The starting design is a nanobody that lies against strands of the sporulation protein YqfC, touching it through CDR3, CDR2 and the framework.

Target sequence: MGRRKRKNKKEENIQPINLKKKVTDILELPKEVVLNLPMISMLGNEEMHIENYKGILEYDSERIKIYTSNGVLKLEGRGLSLKAMTTEEIVIKGTIFRIEFLI

Starting nanobody: QVQLVESGGGLVQAGGSLRLSCAASGFTGSIPSMGWYRQAPGKQRELVAAINSGGSTLYADFVKGRFTISRGNAKNTVYLQMNSLSVEDTAVYYCATDTRVRVFGGPYDYWGQGTQVTVSS

Here is the predicted structure of the unmutated complex.
Amino acid sequence: MGRRKRKNKKEENIQPINLKKKVTDILELPKEVVLNLPMISMLGNEEMHIENYKGILEYDSERIKIYTSNGVLKLEGRGLSLKAMTTEEIVIKGTIFRIEFLI
Amino acid sequence: QVQLVESGGGLVQAGGSLRLSCAASGFTGSIPSMGWYRQAPGKQRELVAAINSGGSTLYADFVKGRFTISRGNAKNTVYLQMNSLSVEDTAVYYCATDTRVRVFGGPYDYWGQGTQVTVSS
Repeated sequence: MGRRKRKNKKEENIQPINLKKKVTDILELPKEVVLNLPMISMLGNEEMHIENYKGILEYDSERIKIYTSNGVLKLEGRGLSLKAMTTEEIVIKGTIFRIEFLI
Repeated sequence: QVQLVESGGGLVQAGGSLRLSCAASGFTGSIPSMGWYRQAPGKQRELVAAINSGGSTLYADFVKGRFTISRGNAKNTVYLQMNSLSVEDTAVYYCATDTRVRVFGGPYDYWGQGTQVTVSS
């Protein structure tokens, strides 16, 4: 039983990384779609922001695995560290070489 | 009923040290993960440190090198040793955990009531 706002159309994102302001502007999307999906943005390959995460499964300077509602996000890199972590987002810094989605 | 009780907070001068403790009760086994968060007035609650059942740890960048999270010998107890404290460390510190084998960090399902840490200059 899903709770949905009346506006049910799939909106094509203006950008693959979805600006935070744009997510706010489309609050009419079903909450299950918007609030459960991991939202990932990157500054080059040296900083990654992840919203709607469930936690970290593995963590060291070369490999980080992040649990999300649709699977595990695996990062491989060098000098990886946790710049910040709140209940709403993780910010990882370092050099990221590889990103895998493990479904 | 699951309960988390923090202790060890207080007033300390800048450069000083405190040791926080968190005892969890109401669990029927080892807790998969425990963590420390803090919240200063007007700010979001942020991770300080976390430790999983395997003993792996993670720290937010702002505390790395000054704070150490560890598990105690007592069932379901964790500590946060805080050294070289500064005024910016002033906050309520919360212990948190989850009964699911999920991880480090938030969002956790169970939270303590918090212990105040105040660092004077």

Every structure and outcome here is predicted by computation, and none is measured. Numbering runs sequentially along each chain and follows no antibody scheme.

In CDR3, Phe104 makes a backbone hydrogen bond with target Ile56, Val103 rests along target Gly55 to Leu57, and Pro107 lies against target Tyr53 and Lys54. CDR2's Leu58 meets target Tyr59. From the framework, Leu47 pairs with target Met85, Asp61 forms a salt bridge with target Lys93, and Trp111 touches target Thr87. Each variant is built from and compared with the reference, the best design so far.

Q: Does isoleucine in place of Gly105, in CDR3, sacrifice binding strength?

A: Yes, predicted strength falls. Glycine only grazes target Met85, whereas isoleucine packs against target Ile56 and Met85 and bonds to the Ile56 backbone. The pose also shifts, bringing binder Gln44 and Arg45 to target Glu88 and Thr87. The branched side chain may fit only by displacing the nanobody.

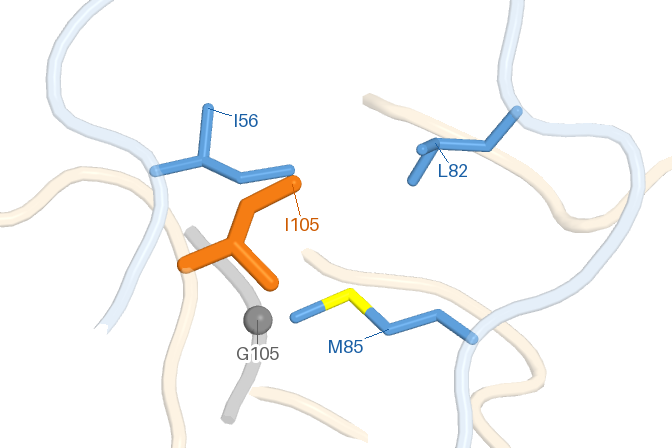
Isoleucine (orange) in place of Gly105 (gray) near target Ile56, Leu82 and Met85 (blue), with the old binder laid onto the new pose. The close-ups each come from a single predicted structure, whose polar contacts are dashed; only those that persist from model to model count as bonds in the text.

Q: Would glutamate in place of Leu58, in CDR2, be expected to raise or lower binding?

A: Lower it, most likely by a lot. Leucine lies against target Tyr59, and with glutamate no reliable pose emerges. A charged group probably suits this aromatic neighbor poorly.

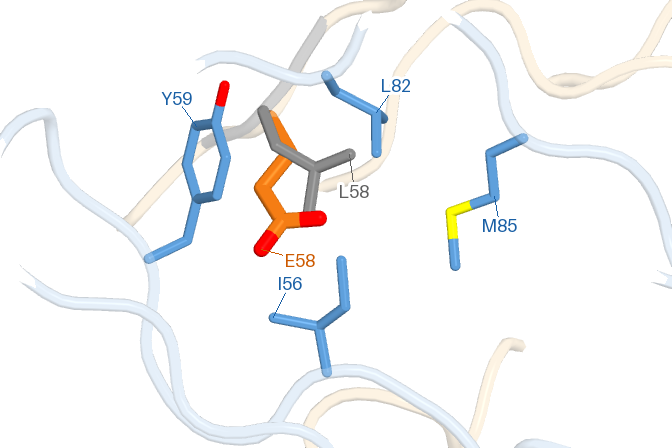
Glutamate in place of Leu58, laid onto the earlier pose, near target Ile56, Tyr59, Leu82 and Met85.

Q: Good or bad for binding: arginine in place of Gly105?

A: Very bad, the prediction says. Glycine's light touch on target Met85 gives way to a complex with no dependable arrangement. A long, charged side chain may be unwelcome in these nonpolar surroundings.

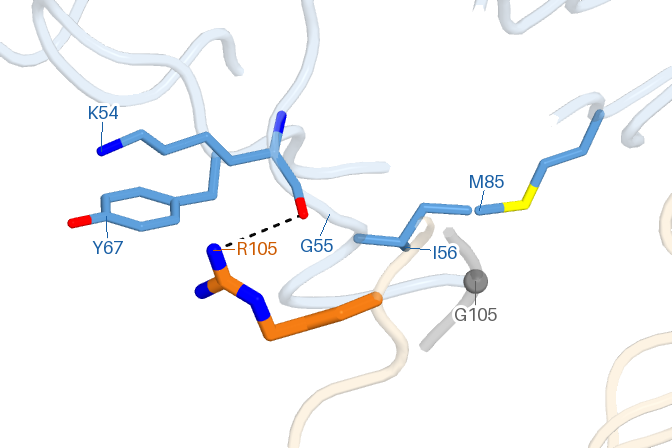
Arginine in place of Gly105, near target Lys54, Ile56 and Met85.

Q: Do leucine in place of Phe104 and isoleucine in place of Gly106 sacrifice binding strength?

A: Yes, predicted strength drops sharply. In the reference, these CDR3 residues bond through their backbones to target Ile56 and Tyr53, respectively. The variant cannot be placed with confidence, and the two effects cannot be separated here.

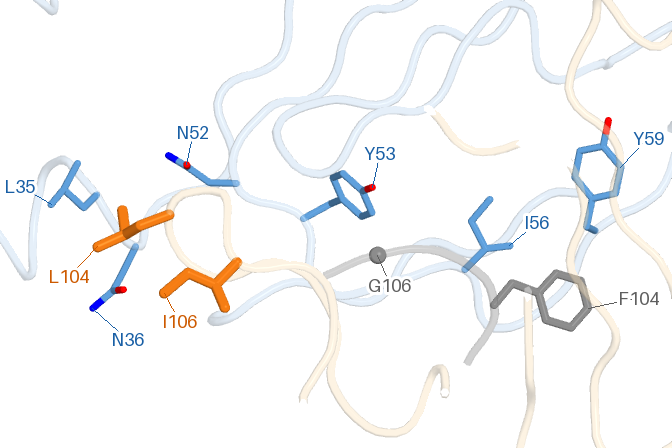
Leucine in place of Phe104 and isoleucine in place of Gly106, laid onto the earlier pose, near target Tyr53, Ile56 and Tyr59.

Q: Would leucine in place of Phe104 and tyrosine in place of Gly105 be expected to raise or lower binding?

A: Raise it, most likely by a wide margin, and this variant becomes the reference. Leu104 keeps the backbone bond to target Ile56 and adds packing against target Leu57 and Glu58. Tyr105 also bonds to that backbone and rests on target Ile56 and Tyr59. Binder Asp61 moves its backbone bond from target Leu82 to Lys83, and binder Val103 leaves target Leu57. Together the replacements appear to fasten CDR3 more fully along the target strand.

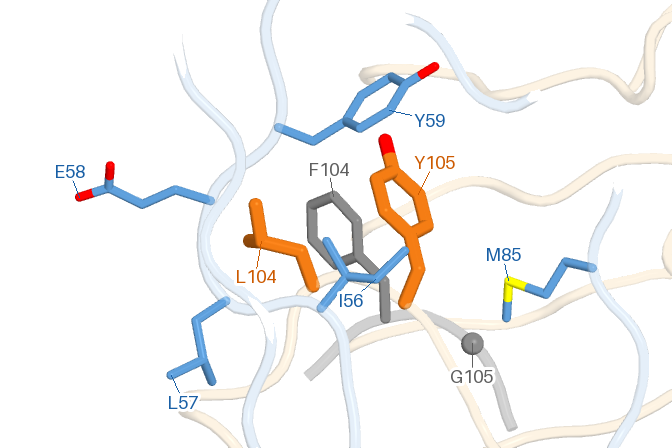
Leucine in place of Phe104 and tyrosine in place of Gly105, beside target Ile56 to Tyr59.

Q: Good or bad for binding: phenylalanine in place of Tyr105?

A: Good, as modelled, and phenylalanine is carried into the new reference. The backbone bond and packing with target Ile56 remain, while contact with target Tyr59 goes. The contacts do not explain the gain, though shedding the hydroxyl may spare the cost of burying a polar group.

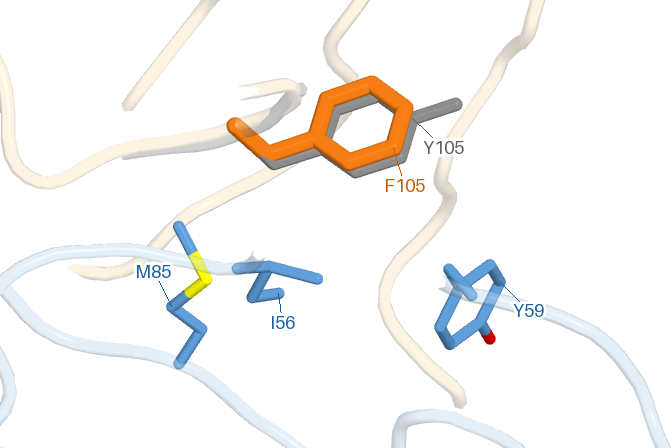
Phenylalanine in place of Tyr105, near target Ile56, Tyr59 and Met85.

Q: Do serine in place of Val103 and histidine in place of Gly106 sacrifice binding strength?

A: Yes, the predicted loss is large. Val103 sits on target Gly55, and Gly106 brushes target Tyr53 to Ile56 and Met85. The variant finds no convincing pose. Histidine may crowd the strand, serine may give up nonpolar packing, or both.

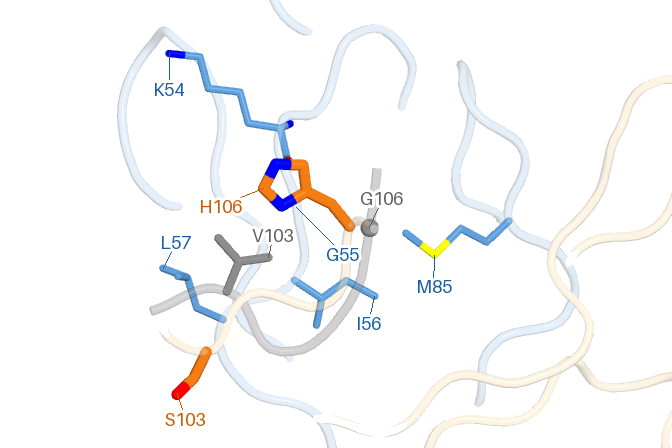
Serine in place of Val103 and histidine in place of Gly106, near target Lys54 to Leu57.

Q: Would valine in place of Leu104 and alanine in place of Pro107 be expected to raise or lower binding?

A: Lower it, most likely steeply. Val104 touches target Ile56 and Leu57 but no longer reaches Glu58. Ala107 retains proline's neighbors and adds a backbone bond to target Lys54, while binder Gln44 gains a bond to target Thr86. Shorter reach or a floppier loop may outweigh these additions.

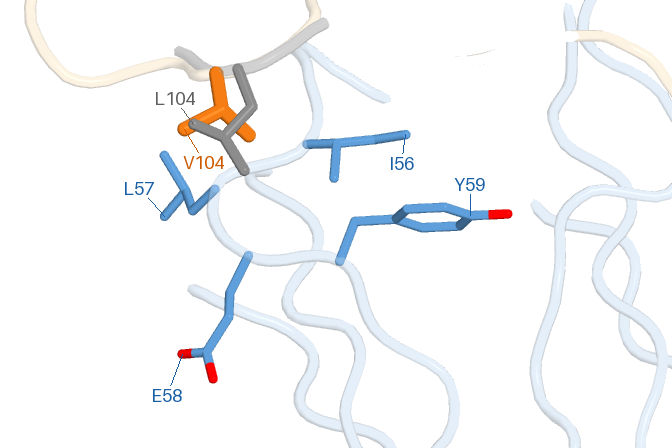
Valine in place of Leu104, beside target Ile56 to Tyr59.

Q: Good or bad for binding: methionine in place of the binder's Tyr59, in CDR2, and glutamine in place of Pro107?

A: Very bad, by prediction. Binder Tyr59 skims target Leu82, and methionine holds no steady contact. Gln107 keeps proline's packing and adds hydrogen bonds to target Tyr53, Lys54 and Thr87. However, binder Asp61 and Arg100 lose their bonds to the backbones of target Lys83 and Lys54, and binder Val103 leaves target Gly55. Local gains seem to come at the expense of the wider fit.

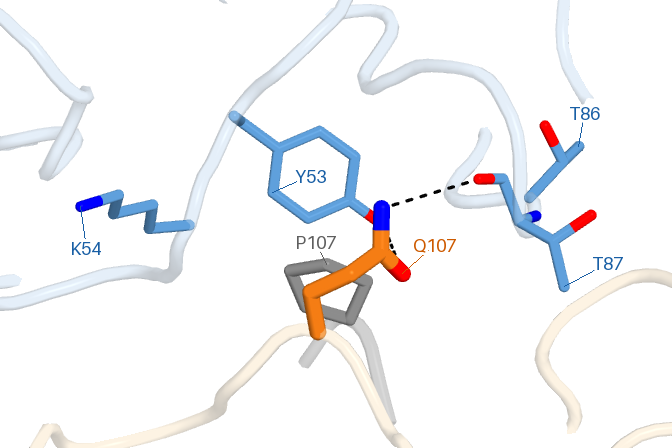
Glutamine in place of Pro107, near target Tyr53, Lys54 and Thr87, with the old binder laid onto the new pose.

Q: Do threonine in place of Val103 and tyrosine in place of Phe105 sacrifice binding strength?

A: Yes, computed strength suffers greatly. Thr103 touches target Leu57 instead of Gly55, while Tyr105 keeps its hold on target Ile56. Binder Arg100 loses its bond to target Lys54, and binder Pro107 leaves target Tyr53. Tyrosine alone already ranks below phenylalanine, and the larger drop suggests that polar threonine adds a cost.

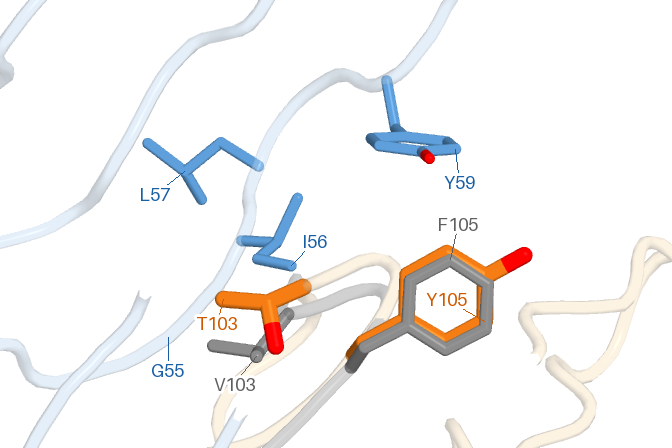
Threonine in place of Val103 and tyrosine in place of Phe105, near target Gly55, Ile56 and Leu57.

Q: Would tryptophan in place of Phe105 and phenylalanine in place of Tyr108 be expected to raise or lower binding?

A: Lower it, most likely severely. Trp105 preserves the contacts with target Ile56, while CDR3 position 108 loses its faint touch on target Met85. Binder Asp61 and Arg100 lose their bonds to the target backbone. The larger ring may strain the fit, although neither replacement is tested alone.

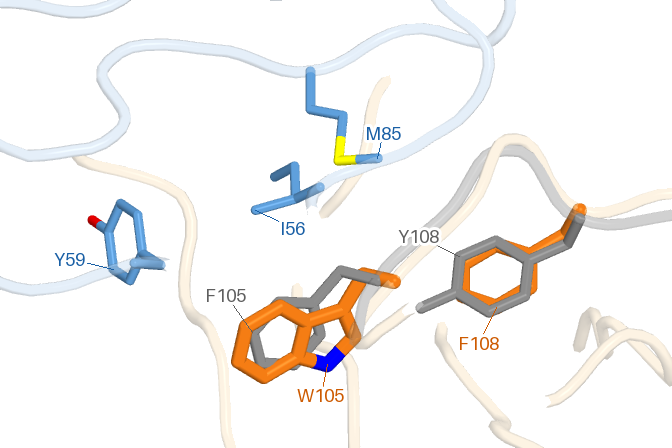
Tryptophan in place of Phe105 and phenylalanine in place of Tyr108, near target Ile56, Tyr59 and Met85.

Q: Good or bad for binding: aspartate in place of Arg102 and glycine in place of Phe105?

A: Bad, as computed. Either residue at CDR3 position 102 only grazes target Leu57. Gly105 gives up the packing and backbone bond with target Ile56, and binder Asp61 and Arg100 let go of target Lys83 and Lys54. Binder Leu58 and Leu104 now touch target Ile56, and binder Val101 meets target Tyr67, perhaps partly making up for the missing ring.

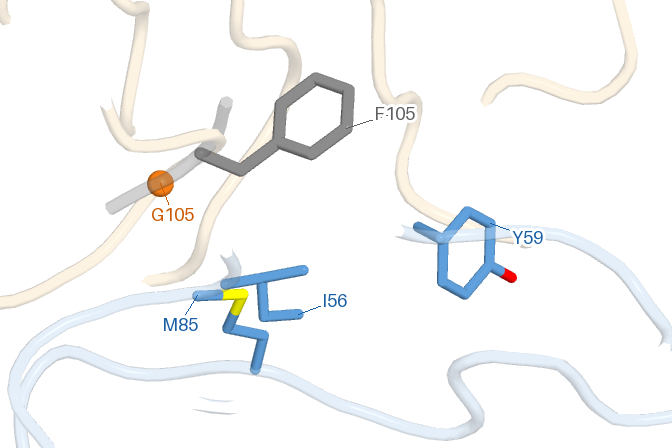
Glycine in place of Phe105, near target Ile56, Tyr59 and Met85.

Q: Does aspartate in place of Pro107 sacrifice binding strength?

A: Yes, much of the predicted strength goes. Aspartate gains a backbone bond to target Lys54 but leaves target Tyr53, and binder Arg100 loses its own bond to Lys54. New contacts from binder Tyr37 and Gln44 to target Thr87 and Thr86 do not compensate. This lone replacement suggests that proline's rigid, nonpolar ring matters.

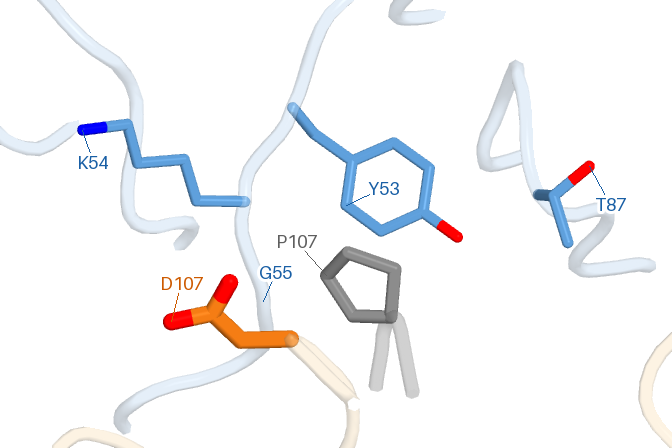
Aspartate in place of Pro107, near target Tyr53, Lys54 and Thr87.

Q: Would arginine in place of Val103 and glycine in place of Phe105 be expected to raise or lower binding?

A: Lower it, most likely by a great deal. Arg103 trades target Gly55 for packing and a hydrogen bond at target Lys54, where binder Arg100 loses its bond. Gly105 merely skims the strand, and binder Leu104 leaves target Leu57. Binder Leu58 and Asp61 pick up target Ile56 and Ser81, apparently too little to offset the looser CDR3.

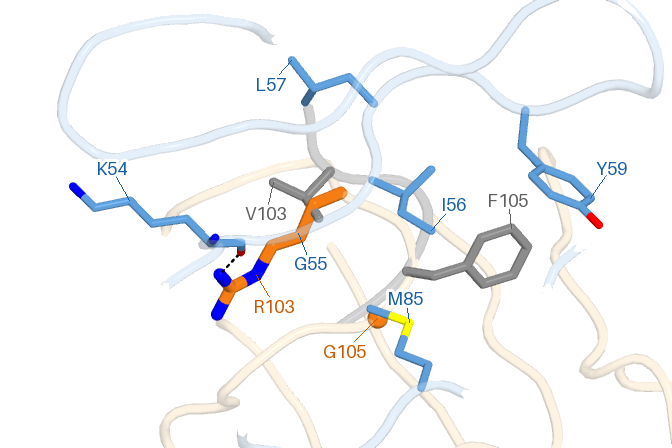
Arginine in place of Val103 and glycine in place of Phe105, near target Lys54 to Leu57.

Q: Good or bad for binding: threonine in place of Gly106?

A: Very bad, in the prediction. Glycine lies close to target Tyr53 to Ile56 and Met85, and threonine alone leaves no trustworthy pose. The position probably lacks room for a side chain or needs a backbone shape that glycine adopts easily.

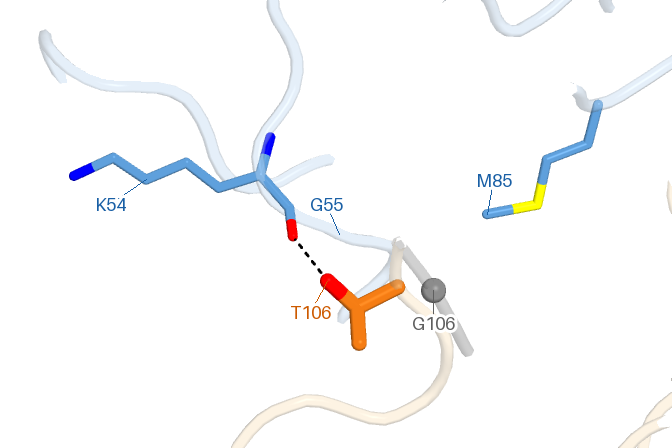
Threonine in place of Gly106, near target Lys54, Gly55 and Met85.

Q: Do proline in place of the binder's Tyr59 and glutamate in place of Gly106 sacrifice binding strength?

A: Yes, modelled strength plunges. Both original residues touch the target only lightly, yet the variant has no well-defined pose. Losing Gly106 could be enough, though proline may also distort CDR2.

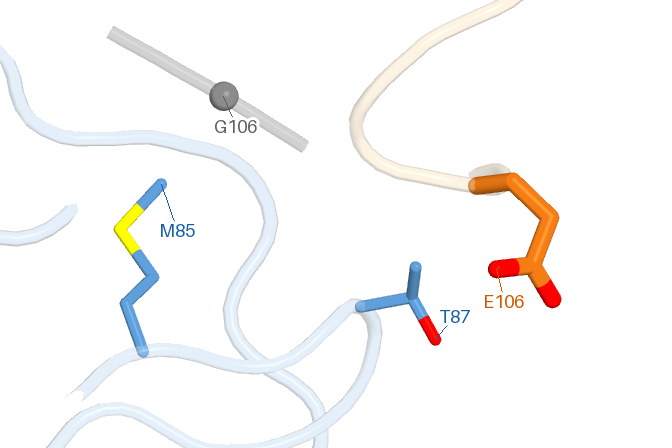
Glutamate in place of Gly106, laid onto the earlier pose, near target Met85 and Thr87.

Q: Would tyrosine in place of Leu104 be expected to raise or lower binding?

A: Lower it, most likely sharply. Like leucine, tyrosine bonds to the backbone of target Ile56 and lies against target Leu57 and Glu58, so the contacts leave this loss unexplained.

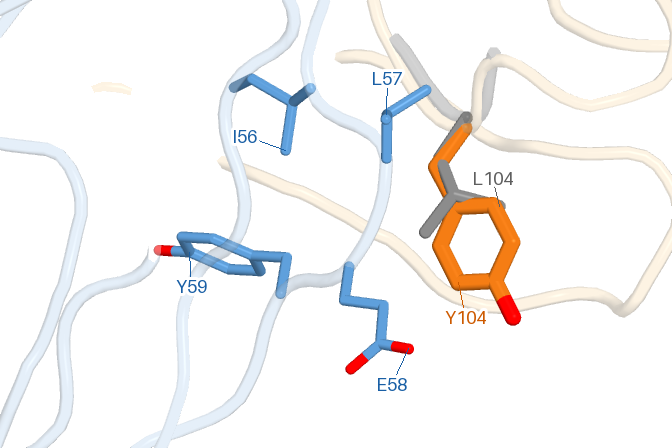
Tyrosine in place of Leu104, beside target Ile56 to Tyr59.

The best design overall carries leucine in place of Phe104 and phenylalanine in place of Gly105. It is predicted to bind far better than the start, with a confidently modelled interface.

Final nanobody: QVQLVESGGGLVQAGGSLRLSCAASGFTGSIPSMGWYRQAPGKQRELVAAINSGGSTLYADFVKGRFTISRGNAKNTVYLQMNSLSVEDTAVYYCATDTRVRVLFGPYDYWGQGTQVTVSS

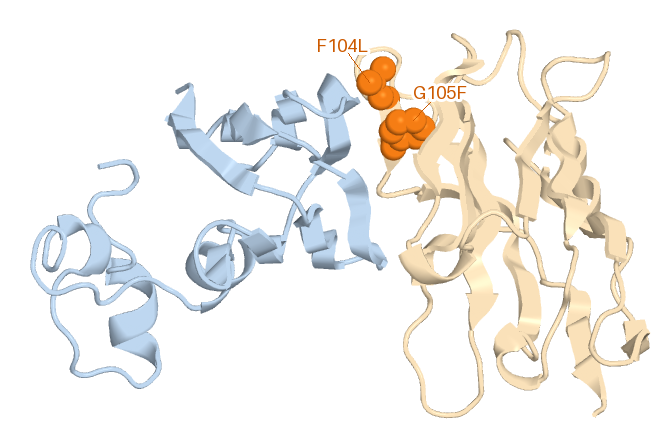
The final complex, with the target pale blue, the binder pale orange and the side chains that differ from the start as orange spheres.

The predictions favor a CDR3 whose backbone pairs with target Ile56 through positions 104 and 105. Leucine suits 104, against target Leu57 and Glu58, and phenylalanine suits 105, against target Ile56. Around them, the favored binder keeps Val103 on target Gly55, glycine at 106, Pro107 on target Tyr53 and Lys54, and Arg100 bonded to the target's Lys54 backbone. Nonpolar Leu58 in CDR2 covers target Tyr59 and Leu82. Framework Leu47, Asp61 and Trp111, never varied here, complete the interface at target Met85, Lys83, Lys93 and Thr87.

The predictions disfavor the charged replacements tried at binder positions 58, 105 and 107, every side chain tried at 106, tyrosine at 104 and isoleucine at 105. They also caution against pursuing extra hydrogen bonds when these disturb the packing along the target strand.